# Reading a nanobody interface on a SnoaL-like protein

A loop arginine, with its long stem and charged tip, stands out beside a largely hydrophobic patch on the target, a SnoaL-like domain-containing protein from Nocardioidaceae. The binder is a 118-residue nanobody (VHH). Every structure and binding effect here is a computer prediction, not a measurement.

Target sequence: MQRTGVTADLEGFDQVYRHHVDRVVDGDLPAVLSDMADGSVPQVFVGVETPRGAVDGFDIRSVSLDGDRAVGECVYTTAGASIGLRSGWSHDGSTWKADRLENFQP

Starting binder: QVQLVESGGGLVQPGGSLRLSCAASGFTFSDAVMNWYRQVPGQGLEWVTSINTGGSTTYADSVKGRFTVSRDNPKSTVSLQMNSLKPEDTGVYYCMAYEEDYPFDMHWGQGTQVTVSS

Numbering is sequential along each chain, with no antibody scheme. In the starting model, the binder's third hypervariable loop, CDR3, sets Tyr102 and Asp105 against target Arg52, and Tyr98, Phe104 and Met106 around target Leu29. The binder's framework covers target Leu33, Val41 and Pro42.

A script picks the swaps, all in the binder. Each mutant is built from and compared with the running best, initially the starting design.

## 1. Tyr102 to His

True or false: the Tyr102 to His mutant and the starting design should bind about equally?

Prediction: True, about equally. Tyrosine lies against target Arg52 and Gly53, while the smaller histidine keeps only Arg52. Binder Gln43 also loses a backbone hydrogen bond to target Asp38. Neither loss seems costly, and the starting design stays.

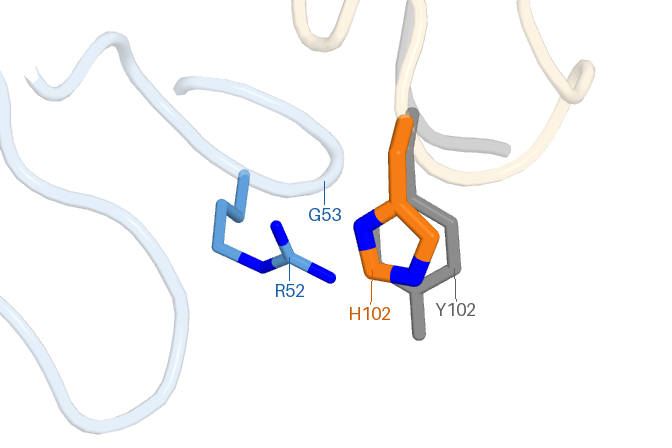
Binder Tyr102 (gray) to His (orange), beside target Arg52 and Gly53 (blue). In every panel, a dashed line is a polar contact in that particular model; some don't hold up in repeat predictions, and the text doesn't count them.

## 2. Phe104 to Val

Would Phe104 to Val improve on the running best?

Prediction: No, it is a large setback. Phenylalanine nestles among target Val24, Gly27, Leu29 and Val32, with a backbone hydrogen bond to Thr50. The mutant has no reliable modelled position, perhaps because valine, though hydrophobic, is too short to span this pocket.

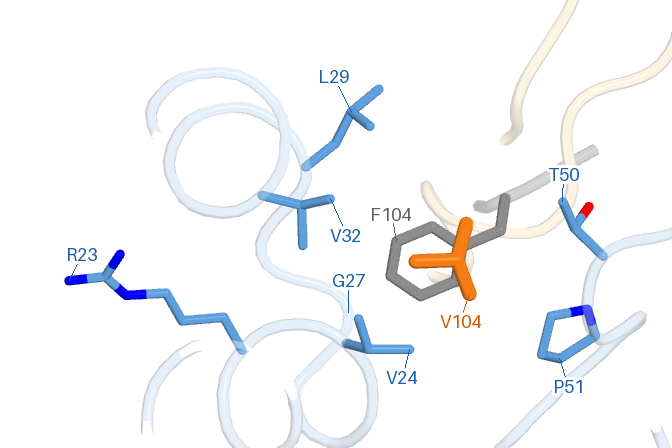
Phe104 to Val, with target Val24, Gly27, Leu29, Val32 and Thr50.

## 3. Phe104 to Gln

Is the nanobody expected to bind better with Phe104 to Gln?

Prediction: No, far worse. The binder cannot be placed with confidence. Glutamine has reach, but its flexible, polar side chain probably substitutes poorly for a flat ring against target Val24 and Leu29.

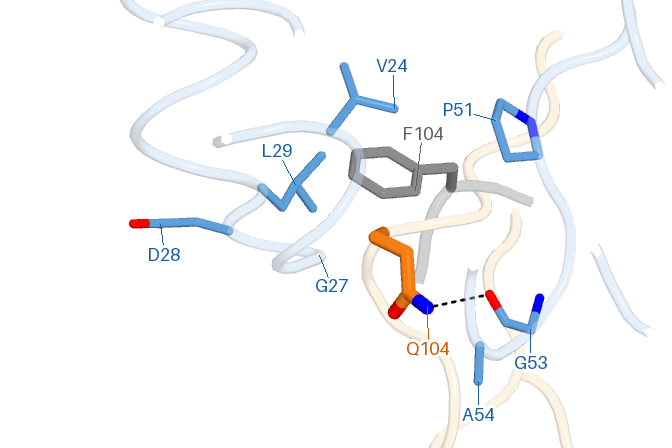
Phe104 to Gln, with target Val24, Gly27, Leu29 and Pro51.

## 4. Tyr102 to Leu and Phe104 to Tyr

With Tyr102 to Leu and Phe104 to Tyr, would the modelled binder hold on more firmly?

Prediction: Yes, more firmly. Leu102 keeps the contact with target Arg52 but gives up Gly53. Tyr104 retains target Val24, Gly27, Leu29 and the Thr50 bond, trades Val32 for Pro51, and hydrogen-bonds to the Val24 backbone. Elsewhere, binder Trp47 meets target Pro30, and binder Gln43 loses its bond to target Asp38.

The new hydroxyl may anchor the ring, though neither swap can be credited alone. Both enter the running best.

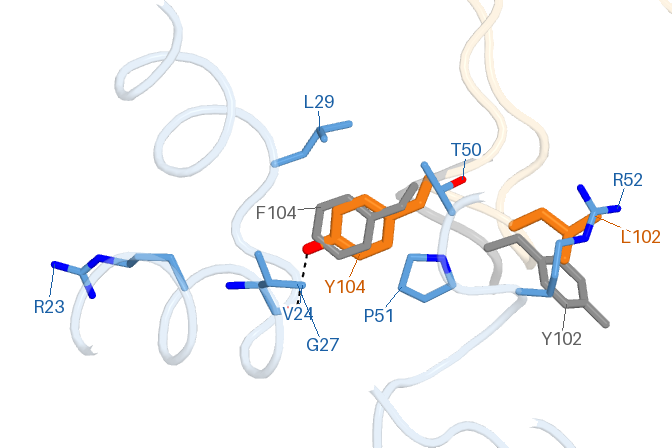
Tyr102 to Leu and Phe104 to Tyr, with target Val24, Leu29, Pro51 and Arg52.

## 5. Tyr104 to Ser

Would you expect Tyr104 to Ser to loosen the binder's hold?

Prediction: Yes, the computed hold loosens greatly, and no dependable complex emerges. Serine keeps a hydroxyl, but it likely can neither reach the target's Val24 backbone nor fill the space between Leu29 and Pro51.

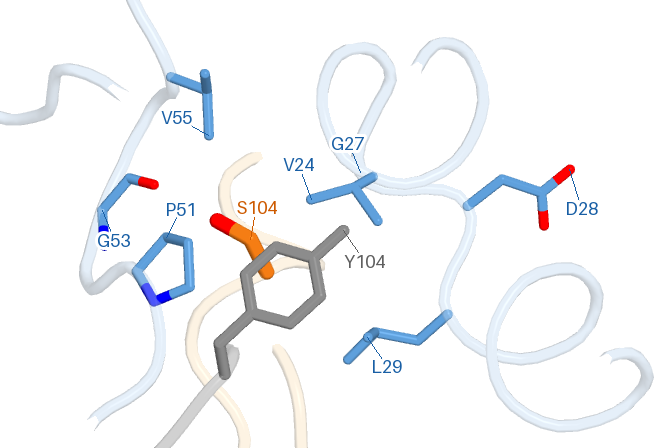
Tyr104 to Ser, with target Val24, Gly27, Leu29 and Pro51.

## 6. Met106 to Tyr

You need a design at least as good as the running best. Does Met106 to Tyr clear that bar?

Prediction: No, it falls far short. Methionine fits against target Leu29, Leu33 and Phe45, whereas the mutant's placement is uncertain. A rigid, bulky ring may crowd a hollow that suits a flexible chain.

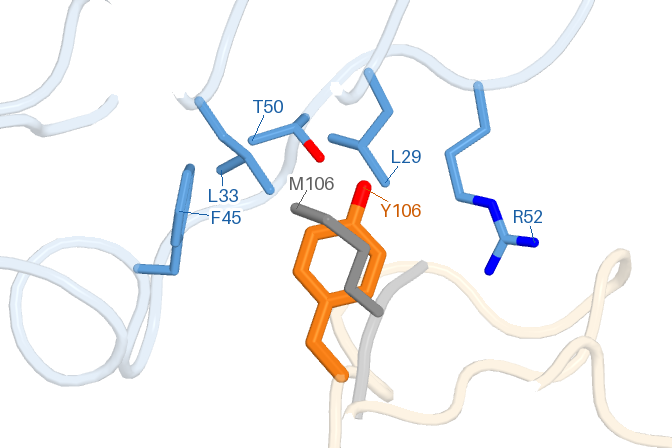
Met106 to Tyr, with target Leu29, Leu33 and Phe45.

## 7. Asp105 to Gly

True or false: Asp105 to Gly leaves predicted binding about the same?

Prediction: False, it becomes far worse. Aspartate forms a salt bridge with target Arg52, and the mutant has no trustworthy bound arrangement. Glycine removes the whole side chain and frees the backbone, so the cause could be a floppier loop rather than the missing charge.

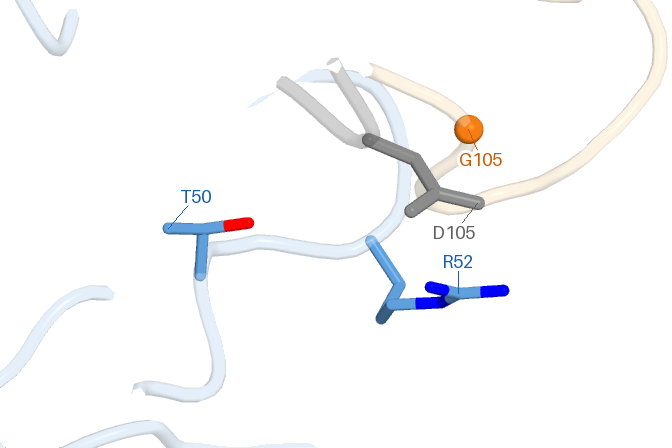
Asp105 to Gly, overlaid on the earlier design's pose, with target Thr50 and Arg52.

## 8. Tyr104 to Asn

Would the Tyr104 to Asn mutant be a step up from the running best?

Prediction: No, a long step down, with the docking left unresolved. Asparagine can form hydrogen bonds, but it is probably too short and polar to replace the ring's contacts with target Val24, Leu29 and Pro51.

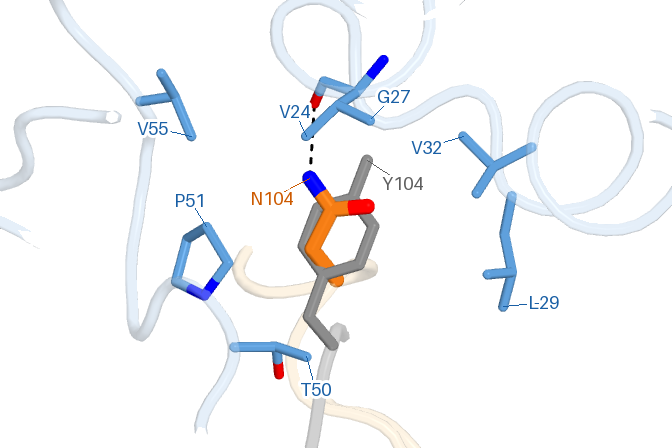
Tyr104 to Asn, with target Val24, Leu29, Thr50 and Pro51.

## 9. Asp101 to Ser

Does Asp101 to Ser give better modelled binding?

Prediction: No, far worse. Both side chains only graze target Gly53, although binder Gln39 loses a hydrogen bond to the backbone of target Gly39. The local contacts do not explain so large a drop.

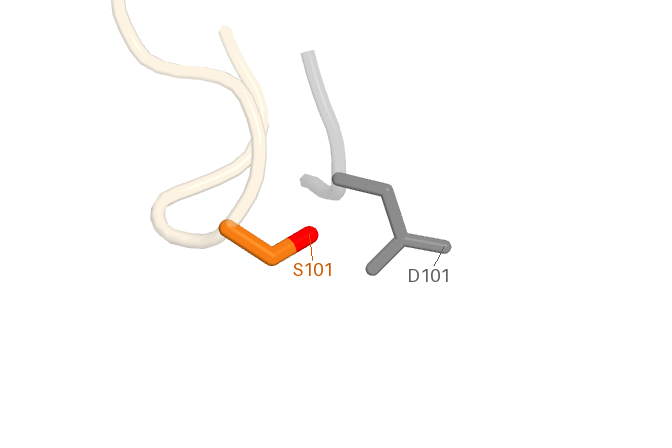
Asp101 to Ser, with no target residue near enough to draw.

## 10. Pro103 to Met and Tyr104 to Asp

Given Pro103 to Met and Tyr104 to Asp, would the predicted grip be firmer?

Prediction: No, much weaker, and no convincing complex forms. Proline only brushes target Leu29, while tyrosine fills the neighbouring pocket. A carboxylate in that hydrophobic space is a plausible culprit, but the two swaps cannot be separated.

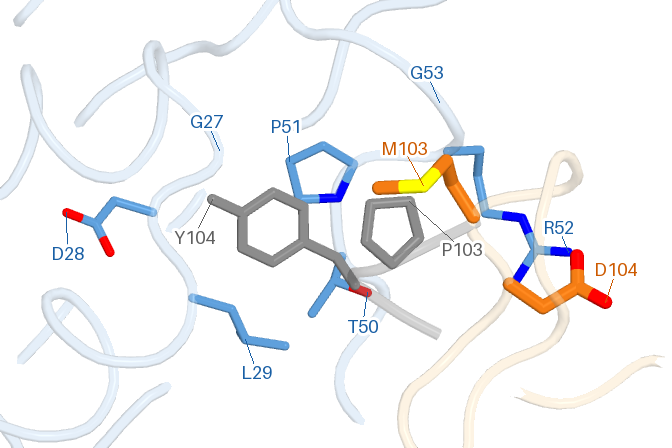
Pro103 to Met and Tyr104 to Asp, overlaid on the earlier design's pose, with target Gly27, Leu29 and Pro51.

## 11. Tyr104 to His

Should Tyr104 to His be expected to weaken the hold?

Prediction: Yes, sharply. The model cannot settle on a binding position. Histidine is aromatic, but its smaller, more polar ring may fail to match tyrosine's packing or reach toward target Val24.

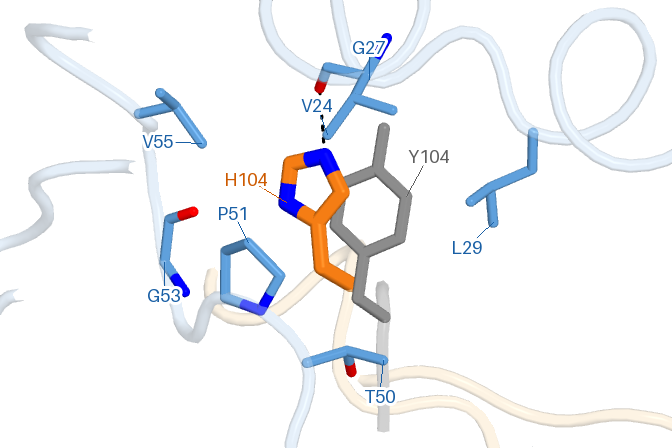
Tyr104 to His, with target Val24, Leu29, Thr50 and Pro51.

## 12. Met106 to Leu

Does the Met106 to Leu mutant at least match the running best?

Prediction: No, it misses by a wide margin and lacks a reliable fit. Leucine is hydrophobic and similar in size, which suggests that methionine's slender, unbranched shape matters among target Leu29, Leu33 and Phe45.

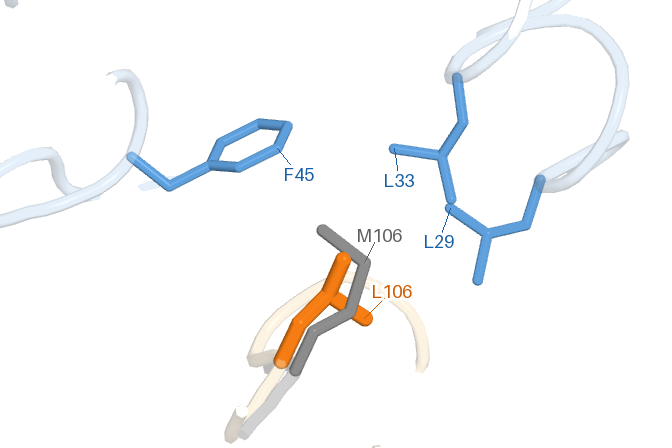
Met106 to Leu, with target Leu29, Leu33 and Phe45.

## 13. Leu102 to Glu

True or false: the Leu102 to Glu mutant should bind about as well as the running best?

Prediction: False, its computed binding is far worse. Leucine rests on target Arg52. Glutamate might seem a natural partner for arginine, yet no credible pose results. The binder loop already carries Glu99, Glu100, Asp101 and Asp105, so another negative charge may distort it.

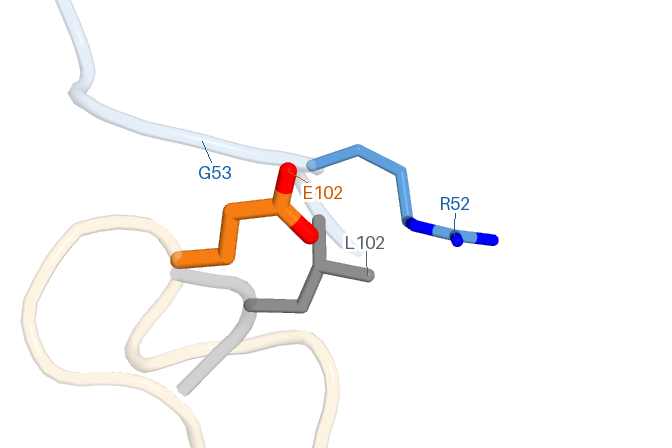
Leu102 to Glu, with target Arg52 and Gly53.

## 14. Pro103 to Ile

Would adopting Pro103 to Ile improve the design?

Prediction: Yes, it is an improvement. Where proline skims target Leu29, isoleucine presses against target Gly27, a contact that binder Tyr104 gives up. The branched side chain may cover the exposed glycine better, or removing proline may relax the loop. Ile103 joins Leu102 and Tyr104 in the running best.

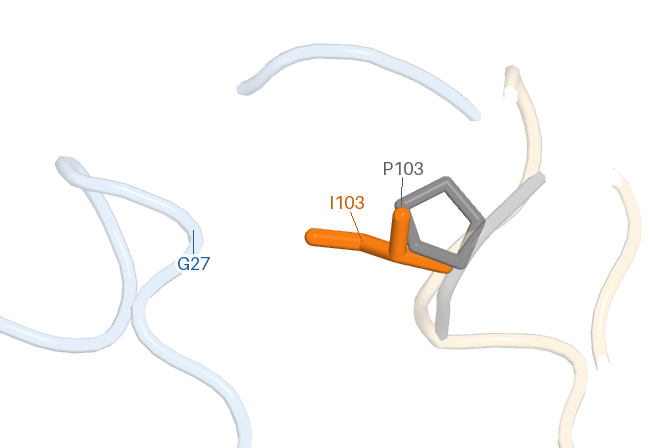
Pro103 to Ile, with target Gly27.

## 15. Tyr98 to Arg and Tyr104 to Leu

Is binding predicted to be better with Tyr98 to Arg and Tyr104 to Leu?

Prediction: No, far worse. Both tyrosines contact target Leu29, and without them the binder's position is in doubt. Arginine brings charge to a hydrophobic spot, while leucine lacks the ring and the hydroxyl that bonds to target Val24. Either or both could be responsible.

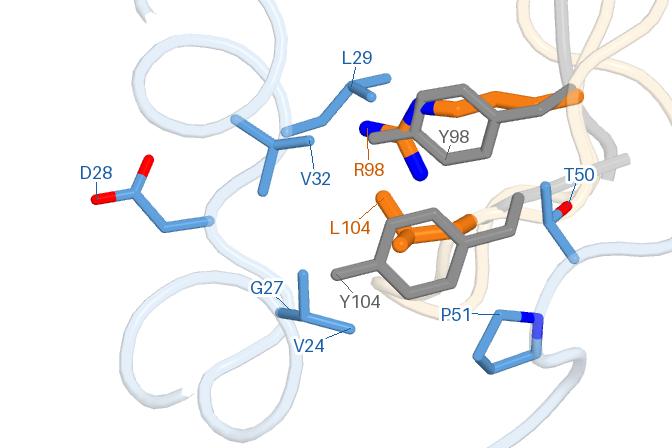
Tyr98 to Arg and Tyr104 to Leu, with target Val24, Leu29, Val32 and Pro51.

## 16. Asp105 to Val

With Asp105 to Val, would the modelled binder hold the target more firmly?

Prediction: No, about as firmly as before. Valine replaces the salt bridge to target Arg52 with packing against that residue, and binder Met96 loses contact with target Leu29. Set beside glycine's result, this suggests that having a side chain matters more than its charge. The running best keeps Asp105.

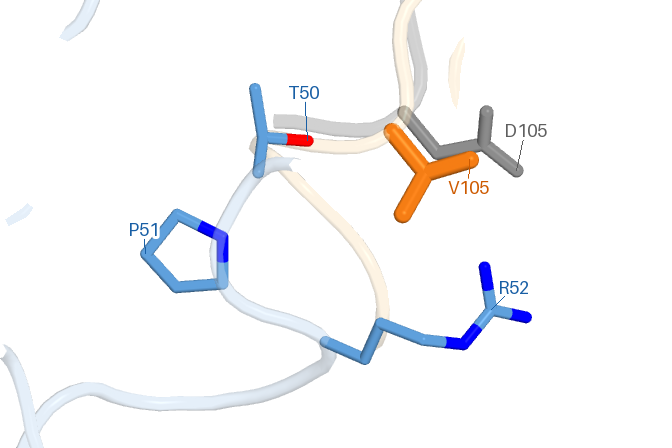
Asp105 to Val, with target Thr50, Pro51 and Arg52.

## 17. Tyr98 to His

Would you expect Tyr98 to His to loosen the hold?

Prediction: No, the computed hold tightens. Tyrosine leans on target Leu29, which histidine scarcely reaches, and binder Met96 also loses its contact there. Reduced contact does not by itself explain the gain. His98 is carried into the running best.

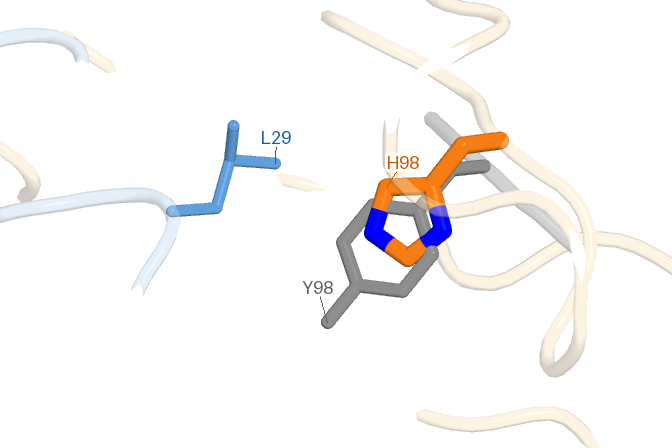
Tyr98 to His, with target Leu29.

## 18. Tyr104 to Val

If the running best sets the bar, does Tyr104 to Val clear it?

Prediction: No, it lands far below, with no well-defined complex. Valine's side chain cannot hydrogen-bond to target Val24 and likely leaves a gap between Leu29 and Pro51.

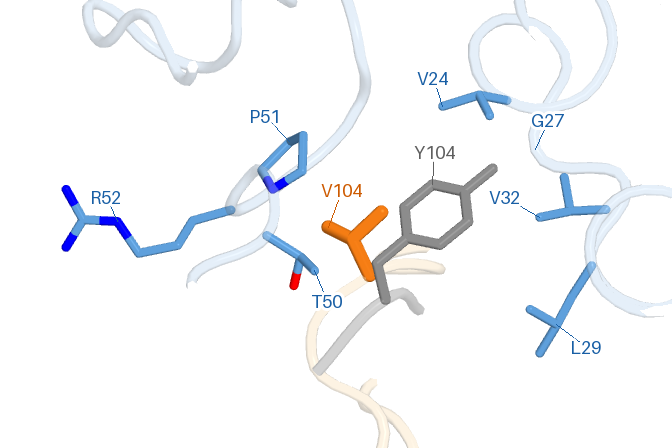
Tyr104 to Val, with target Val24, Leu29, Thr50 and Pro51.

## 19. Ile103 to Pro and Tyr104 to Phe

True or false: a mutant with Ile103 to Pro and Tyr104 to Phe should bind about as well as the running best?

Prediction: False, its modelled binding is far worse. Proline gives up target Gly27 and just grazes Leu29. Phenylalanine contacts target Val24, Gly27, Leu29, Val32 and Thr50 and keeps the Thr50 backbone bond, but loses Pro51 and the hydrogen bond to Val24. Binder Leu45 gains contact with target Leu33.

Mutant 14 suggests that losing isoleucine contributes. The missing hydroxyl may too, but it is never tested alone.

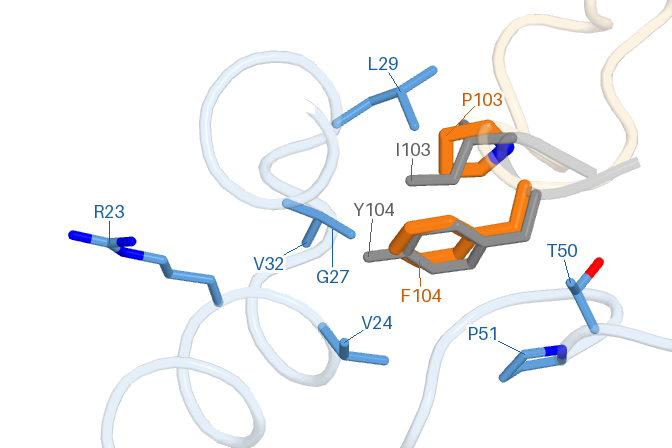
Ile103 to Pro and Tyr104 to Phe, with target Val24, Gly27, Leu29, Val32 and Thr50.

## What this target wants

The overall best is mutant 17, which carries Tyr98 to His, Tyr102 to Leu, Pro103 to Ile and Phe104 to Tyr. It is predicted to bind far better than the start, with a confidently modelled interface.

Final binder: QVQLVESGGGLVQPGGSLRLSCAASGFTFSDAVMNWYRQVPGQGLEWVTSINTGGSTTYADSVKGRFTVSRDNPKSTVSLQMNSLKPEDTGVYYCMAHEEDLIYDMHWGQGTQVTVSS

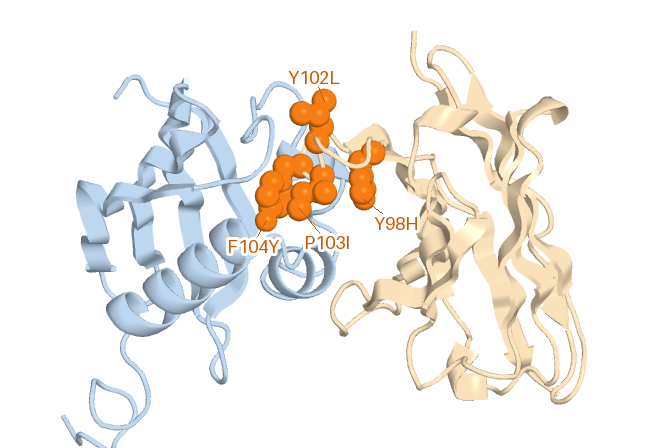
The final complex, with the target pale blue, the binder pale orange and side chains that differ from the start as orange spheres.

The predictions favor a large aromatic residue at binder position 104, with tyrosine in the best design packing among target Val24, Leu29 and Pro51 and bonding to the Val24 backbone. At 106 they favor flexible methionine against target Leu29, Leu33 and Phe45. Isoleucine at 103 suits target Gly27, and histidine is preferred to tyrosine at 98. Target Arg52 accepts an uncharged partner at 102 and either aspartate or valine at 105.

The framework, untested by swaps, completes the modelled interface. Binder Tyr37, Leu45, Trp47 and Trp108 cover the target's Pro30, Leu33, Val41 and Pro42, while binder Gly42 and Gly44 form backbone hydrogen bonds to target Asp38.

The predictions argue against smaller side chains at 104, leucine or tyrosine at 106, glutamate at 102 and glycine at 105. They also disfavor serine in place of Asp101, even though that position hardly meets the target.